Mutating a nanobody against a VOC family protein

The target is a VOC family protein from Amycolatopsis, with this sequence: MARLRDVVFDCRHPASLARFRAAALDGYEVAPYDEEELDRLRSLGFSGPEDDPSVLVEAASGPRLFFNQDLTGDSVERLVALGARVLADPEGNEFCLVIP

The starting binder is a nanobody of 125 residues, with this sequence: QVQLVESGGGSVQAGGSLRLSCAASGTISSINIYGWFRQAPGKEREGVAALFTGNGNTYYADSVKGRFTVSLDNAKNTVYLQMNSLKPEDTALYYCAAMRIPTTRVTSPEFYDYWGQGTQVTVSA

Folding the sequences together gives this model.
Amino acid sequence: MARLRDVVFDCRHPASLARFRAAALDGYEVAPYDEEELDRLRSLGFSGPEDDPSVLVEAASGPRLFFNQDLTGDSVERLVALGARVLADPEGNEFCLVIP
Amino acid sequence: QVQLVESGGGSVQAGGSLRLSCAASGTISSINIYGWFRQAPGKEREGVAALFTGNGNTYYADSVKGRFTVSLDNAKNTVYLQMNSLKPEDTALYYCAAMRIPTTRVTSPEFYDYWGQGTQVTVSA
Repeated sequence: MARLRDVVFDCRHPASLARFRAAALDGYEVAPYDEEELDRLRSLGFSGPEDDPSVLVEAASGPRLFFNQDLTGDSVERLVALGARVLADPEGNEFCLVIP
Repeated sequence: QVQLVESGGGSVQAGGSLRLSCAASGTISSINIYGWFRQAPGKEREGVAALFTGNGNTYYADSVKGRFTVSLDNAKNTVYLQMNSLKPEDTALYYCAAMRIPTTRVTSPEFYDYWGQGTQVTVSA
């Protein structure tokens, strides 16, 4: 039995898109950045949340939303090769569904 | 499903080296990230190193940078953790883990879908 756990969005600027989507969805918020998360970013070569190539938006219930920076679509291609389903919104923006 | 089996743990003196192996089997084409975690007695499990299968990029915790190296042998489907210049503080149970989601949140255990049983590393002064 499968359930939707994660949704991955391919986007140019994860931080700004994540804020926009979280504001539009009841109960969802951008996952907070504590010191451990900031250390992770610096260790990966990023200066802070605005540069984070993978921003998480989550709620108490429902799927986790990942906003991933991949302007070439390579991340989407890998997810499709691994069985993820590619969808598009009415304006053609693509995103992926990942089933556990 | 994916199965992960660690090996290569043991006891060494400080300054020594060990290489841990993690043999992956099953539906491994679904894996985007392999991670190594460790847990000392009475402490929380912490992320040590990670490898992104798509491009080979790596991550290391500050405590192990320059001493540990993670690598992947695609032909053998085996992830390695080369541990050099070992210190008593590196003593822990080491776990291999695998994640399907291509995220940079590689130190968060809750995003890893599959886990090995762990292999003990003990570093004596």

Residues are numbered sequentially along each chain, without an antibody numbering scheme. The site on the target includes strands that carry the nonpolar side chains V8, L56, F66 and V98 alongside the polar or charged R5, D6, S54, R64 and N68. Helices contribute E37, R40, L41, L44 and L82, and loops add A31, P32, D52, P53 and E58. All structures and outcomes described here are computed predictions, and none has been measured in an experiment.

Each design is made from the baseline, meaning the best design so far, and is compared with it. The first baseline is the starting nanobody, which the calculation cannot place on the target with confidence.

The first design makes three mutations in the binder's CDR3 loop, P102F, S108R and E110D. It ranks better than the start and becomes the baseline. The nanobody now has a defined position. Its F102 lies against target S54, L79 and A84 and makes a backbone hydrogen bond to S54. Binder R108 forms a salt bridge with target E58, while binder D110 meets target R64 through both a salt bridge and a backbone hydrogen bond. Replacing a proline frees a backbone NH, and both charged side chains find opposite charges. Either effect could help, but the three mutations arrive together and cannot be credited separately.

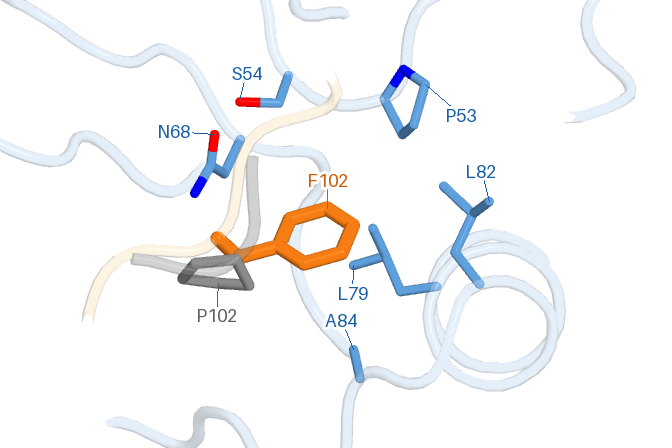
P102F near target S54, L79 and A84, with the old binder laid onto the new pose, the old side chain in gray, the new one in orange and target residues in blue. Here and below, any dashes link polar atoms that lie close in one sampled model; the text follows the consensus of the predictions, so the two can differ.

The next design combines I31L and N32S in CDR1 with I101G in CDR3. Computed binding goes down sharply, and the baseline stays. Binder I31 and N32 have no steady contact with the target, whereas I101 rests on target F66. After the mutations, the placement of the nanobody is uncertain. Glycine removes a nonpolar side chain and loosens the backbone, which makes I101G a plausible cause, although the CDR1 mutations may contribute.

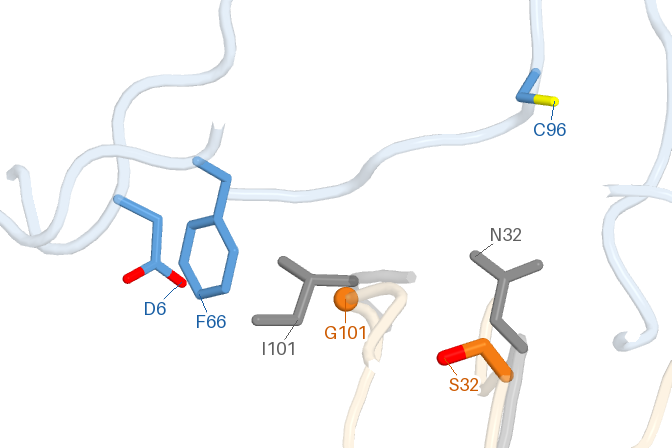
I101G and N32S, shown with target D6, F66 and C96.

F102M, made alone, gives a poorer predicted binder and is dropped. The baseline's phenylalanine touches target S54, L79 and A84, but the methionine design has no reliable pose to inspect. Both side chains are hydrophobic, so the result suggests that a flat, rigid ring suits this position better than a flexible chain.

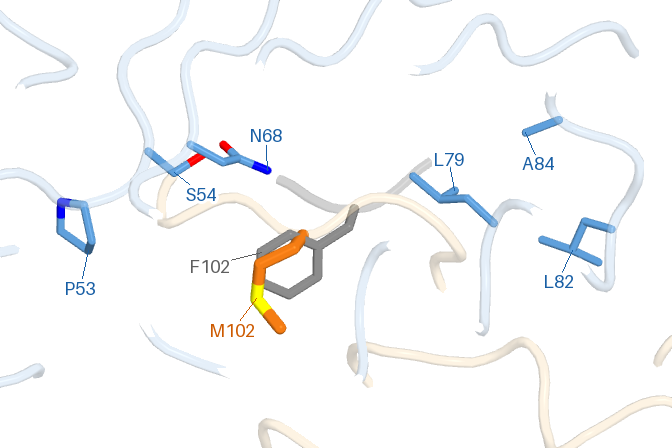
F102M among target P53, S54, N68, L79, L82 and A84.

Further along CDR3, R105H scores below the baseline. Binder R105 does several jobs. It donates hydrogen bonds to the backbone of target A31 and P32, forms a salt bridge with E37, and lies against A31, R40 and L56, at the price of sitting near the positive charge of R40. Histidine is shorter and mostly neutral, so it probably cannot reproduce these interactions, though its own contacts are too uncertain to describe.

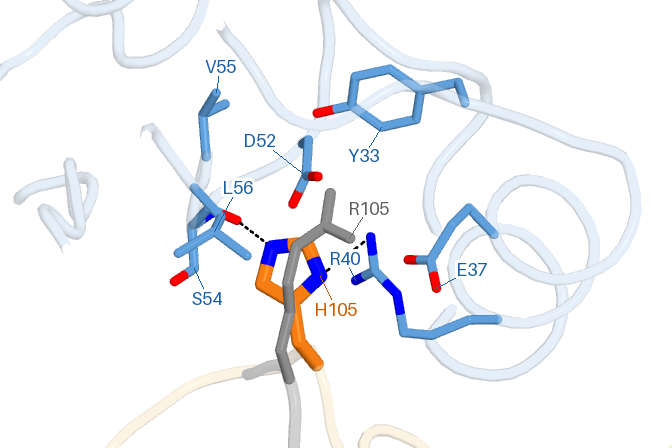
R105H with target Y33, E37, R40, D52 and L56.

At the same position, R105M is disfavored by the calculation, and no dependable pose emerges. Methionine keeps much of arginine's nonpolar length and would avoid repulsion from target R40, but it offers neither a charge for E37 nor donors for the target backbone. Nonpolar contact alone appears insufficient here.

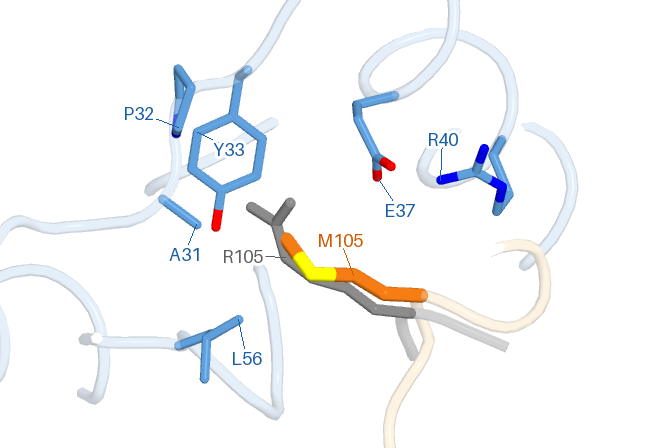
R105M with target A31, P32, E37, R40 and L56.

With I101P, the design ranks far worse and is set aside. Isoleucine's contact with target F66 gives way to a complex that cannot be modelled confidently. Proline restricts the backbone and lacks an NH, so it may disturb the loop right beside the hydrogen bond from binder F102 to target S54.

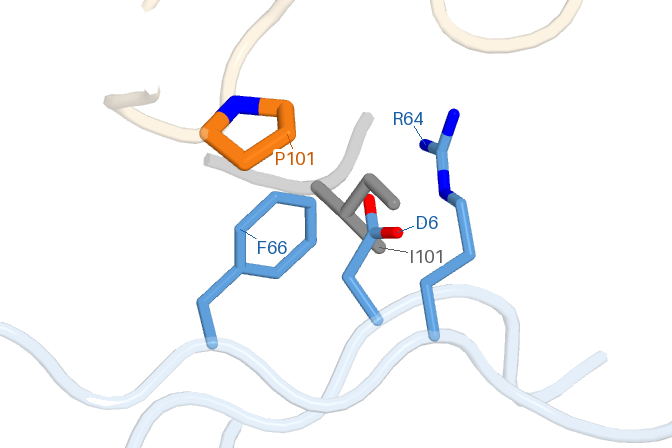
I101P beside target D6, R64 and F66.

R105S lowers computed binding, so arginine stays. Once again the nanobody has no well-defined position. Serine can form hydrogen bonds, but it is uncharged and probably too short to span the distance to target A31, P32 and E37.

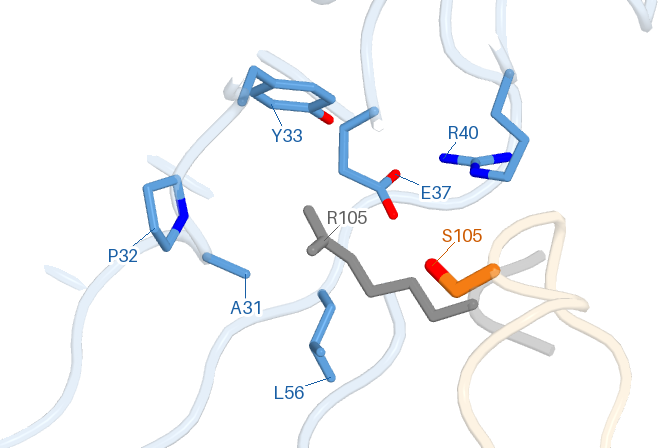
R105S with target A31, P32, Y33, E37 and R40.

Another design joins G54S and N55I in CDR2 with I101H. It ranks about level with the baseline and is not carried forward. Binder G54 and N55 give up hydrogen bonds to the target backbone at V80, A81 and G83. In their place, binder S54 only grazes target R78, and I55 touches target L71. Binder H101 keeps the contact with target F66, adds D6 and V98, and forms a hydrogen bond to D6. Elsewhere, binder S30, N57 and F102 gain contacts, while R105 loses its packing against target R40 and L56. Gains and losses may cancel, which leaves the effect of histidine alone unknown.

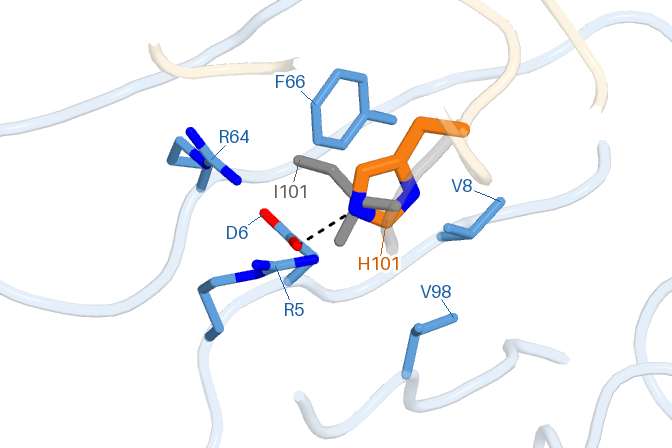
I101H among target D6, V8, F66 and V98.

M99A, near the start of CDR3, yields a better predicted binder and becomes the baseline. Neither methionine nor alanine makes steady contact with the target, so direct contacts do not explain the gain. A smaller side chain might let the loop settle differently, but that is conjecture.

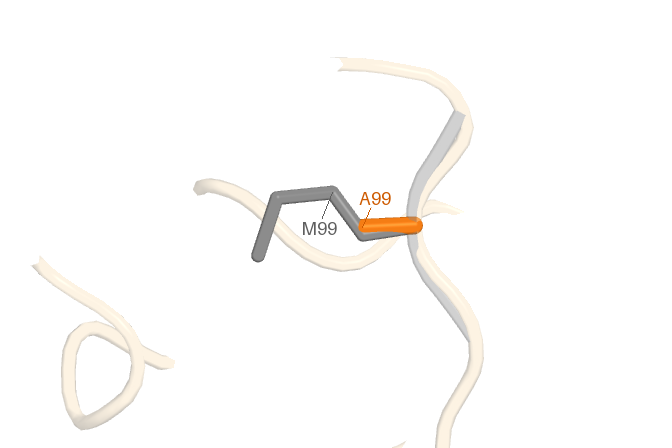
M99A with the old binder laid onto the new pose and no target residue close enough to draw.

On this baseline, I101F scores far lower and is discarded. Isoleucine sits against target F66, whereas the phenylalanine design cannot be placed reliably. An aromatic neighbour does not guarantee that a second ring will fit, and phenylalanine may simply be too bulky for this spot.

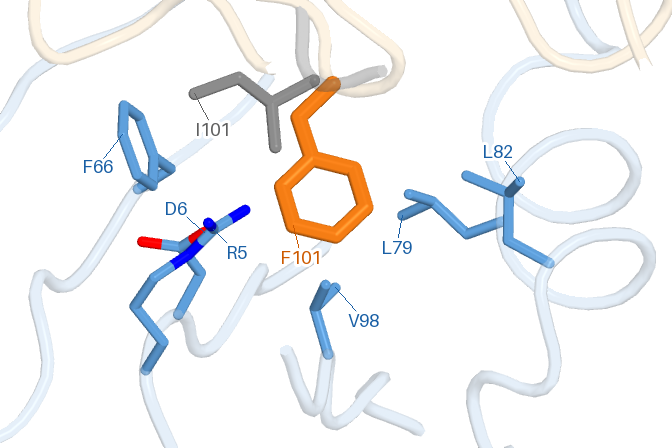
I101F laid onto the earlier design's pose, with target D6, F66, L82 and V98.

F102Y is favored by the calculation and is kept. In the baseline, binder F102 now lies against target P53 and S54, with backbone hydrogen bonds to S54 and N68. Tyrosine preserves all of these, so no new contact accounts for the gain. Its hydroxyl may suit the partly polar surroundings, and the result agrees with the preference for a ring suggested by F102M.

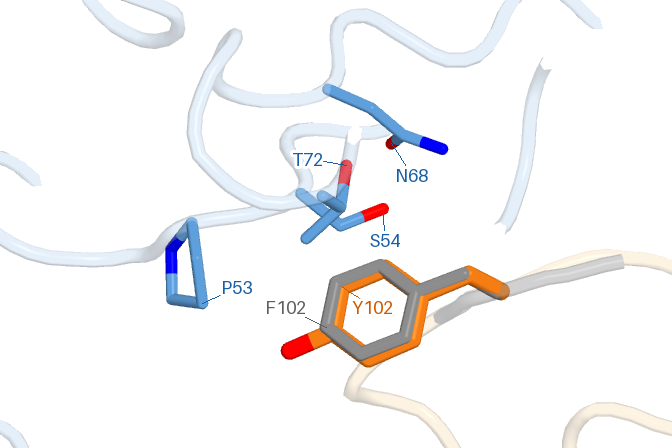
F102Y with target P53, S54, N68 and T72.

I101P is then made again, now alongside A99 and Y102. It ranks worse, and isoleucine remains. This time there is a pose to examine. Binder I101 reaches target D6, F66 and V98, while proline touches only F66, and the neighbouring Y102 loses its backbone hydrogen bond to target N68. Proline thus seems both to cover less surface and to misalign the next residue.

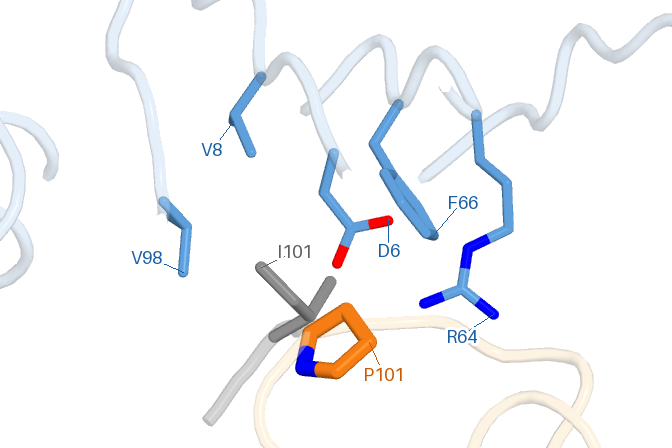
I101P with target D6, V8, R64, F66 and V98.

R105D makes a much poorer predicted binder and is not kept. Arginine's hydrogen bonds to target A31 and P32 disappear, along with its packing, and its salt bridge with E37 is replaced by two negative charges close together. Aspartate does form a salt bridge with target R40, but that apparently falls well short of repaying the losses.

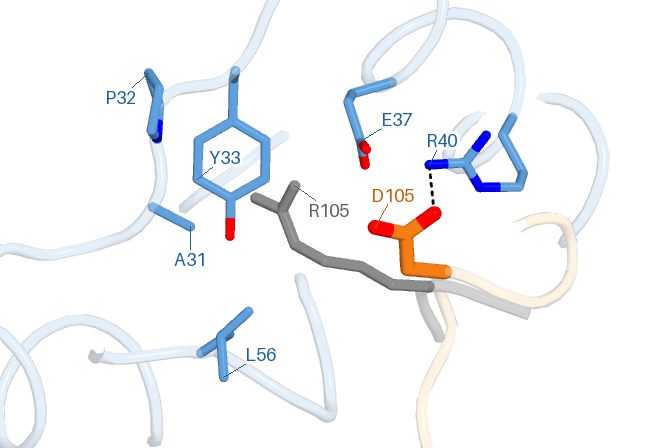
R105D with target A31, P32, E37 and R40.

With F111L, computed binding goes up, and the design becomes the baseline. Leucine touches the same target residues as phenylalanine, namely L56, R64 and F66. The differences lie elsewhere. Binder I101 now also reaches target V8, and binder D62 is no longer close to the like charge of target D39. On the other hand, binder D110 loses its salt bridge with target R64 and comes near the negative E58. The smaller side chain may let the loop fit the strands more snugly, enough to outweigh those costs.

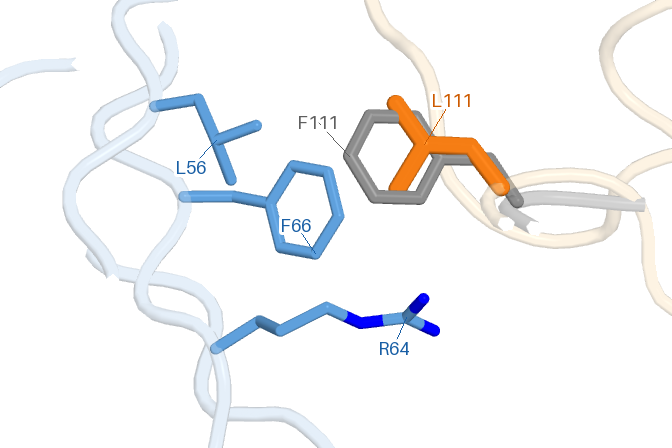
F111L against target L56, R64 and F66.

T107Y scores below the new baseline and is dropped. Binder T107 only brushes target R40, whereas tyrosine lies against it. The added contact does not explain the decline, although a large ring could restrict R40 or crowd the binder's own loop.

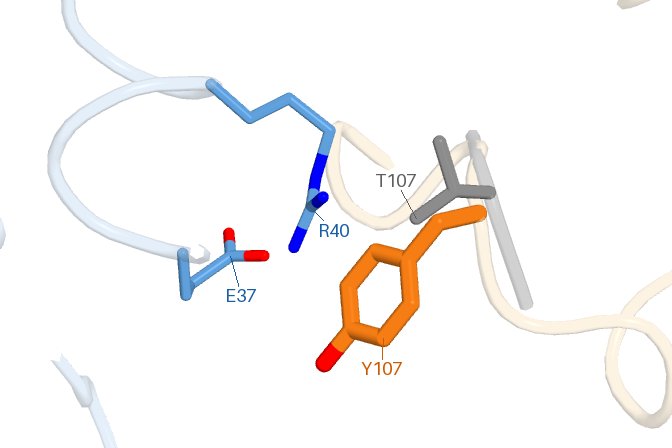
T107Y near target E37 and R40.

The following design combines Y59G in CDR2 with R105K and T107V, and it is strongly disfavored. Binder Y59 rests on target R40, while glycine there makes only a glancing contact with L44. Binder V107 now meets R40 instead. Lysine at 105 keeps the salt bridge with target E37 and touches A31 and L56, but it lacks arginine's hydrogen bonds to A31 and P32. Binder T104 gains a hydrogen bond to the backbone of target S54, and binder D62 again approaches target D39. The lost ring and lost hydrogen bonds are both plausible causes, and none of these mutations is retained.

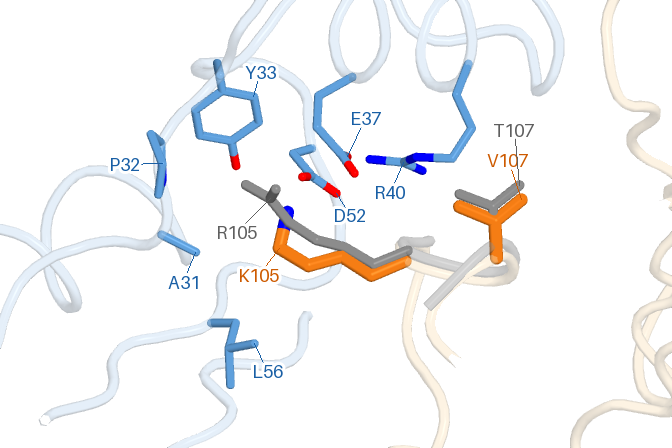
R105K and T107V with target A31, P32, E37, R40 and L56.

F52Y in CDR2 leaves computed binding essentially unchanged, so the baseline stays. Either ring lies against target L44. Binder N32 and Y102 gain hydrogen bonds to target D74, and Y102 also touches T72, while binder T103 loses contact with target F66. These shifts seem to bring no net benefit.

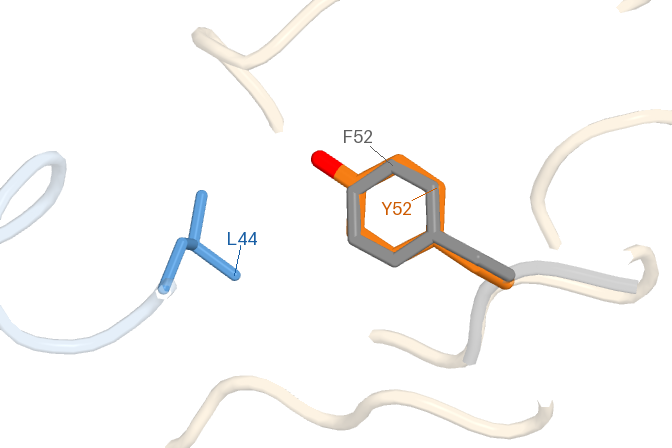
F52Y beside target L44.

The best design overall is the one produced by F111L, carrying M99A, P102Y, S108R, E110D and F111L relative to the start. It ranks far better than the starting nanobody, and its interface is predicted with confidence. Its sequence is: QVQLVESGGGSVQAGGSLRLSCAASGTISSINIYGWFRQAPGKEREGVAALFTGNGNTYYADSVKGRFTVSLDNAKNTVYLQMNSLKPEDTALYYCAAARIYTTRVTRPDLYDYWGQGTQVTVSA

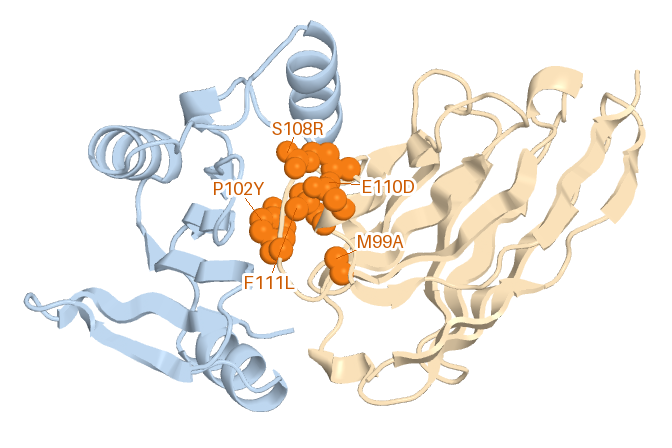
The whole final complex, with the target in pale blue, the binder in pale orange and side chains that differ from the start as orange spheres.

Against this target, the predictions favor an interface carried mainly by CDR3. Medium-sized aliphatic side chains suit the target's strands, with binder I101 on D6, V8, F66 and V98, and binder L111 on L56, R64 and F66. Position 102 does best with an aromatic ring, preferably tyrosine, against target P53 and S54, and with its backbone free to bond to S54 and N68. At 105 the calculation prefers arginine, which reaches both target E37 and the backbone of A31 and P32. Alanine is preferred to methionine at 99, despite making no steady contact.

Other modelled contacts surround this core, although their individual worth is untested. Binder T104 sits among target L41, L44, D52 and P53, and binder R108 and D113 pair with target E58 and R5, respectively. From CDR2, Y59 rests on target R40 and F52 on L44, where tyrosine serves about equally well.

The predictions argue against proline or phenylalanine at 101, methionine at 102, histidine, methionine, serine and especially aspartate at 105, and tyrosine at 107. Glycine at 59 or 101 and lysine at 105 also deserve caution, though each is disfavored only in combination with other mutations.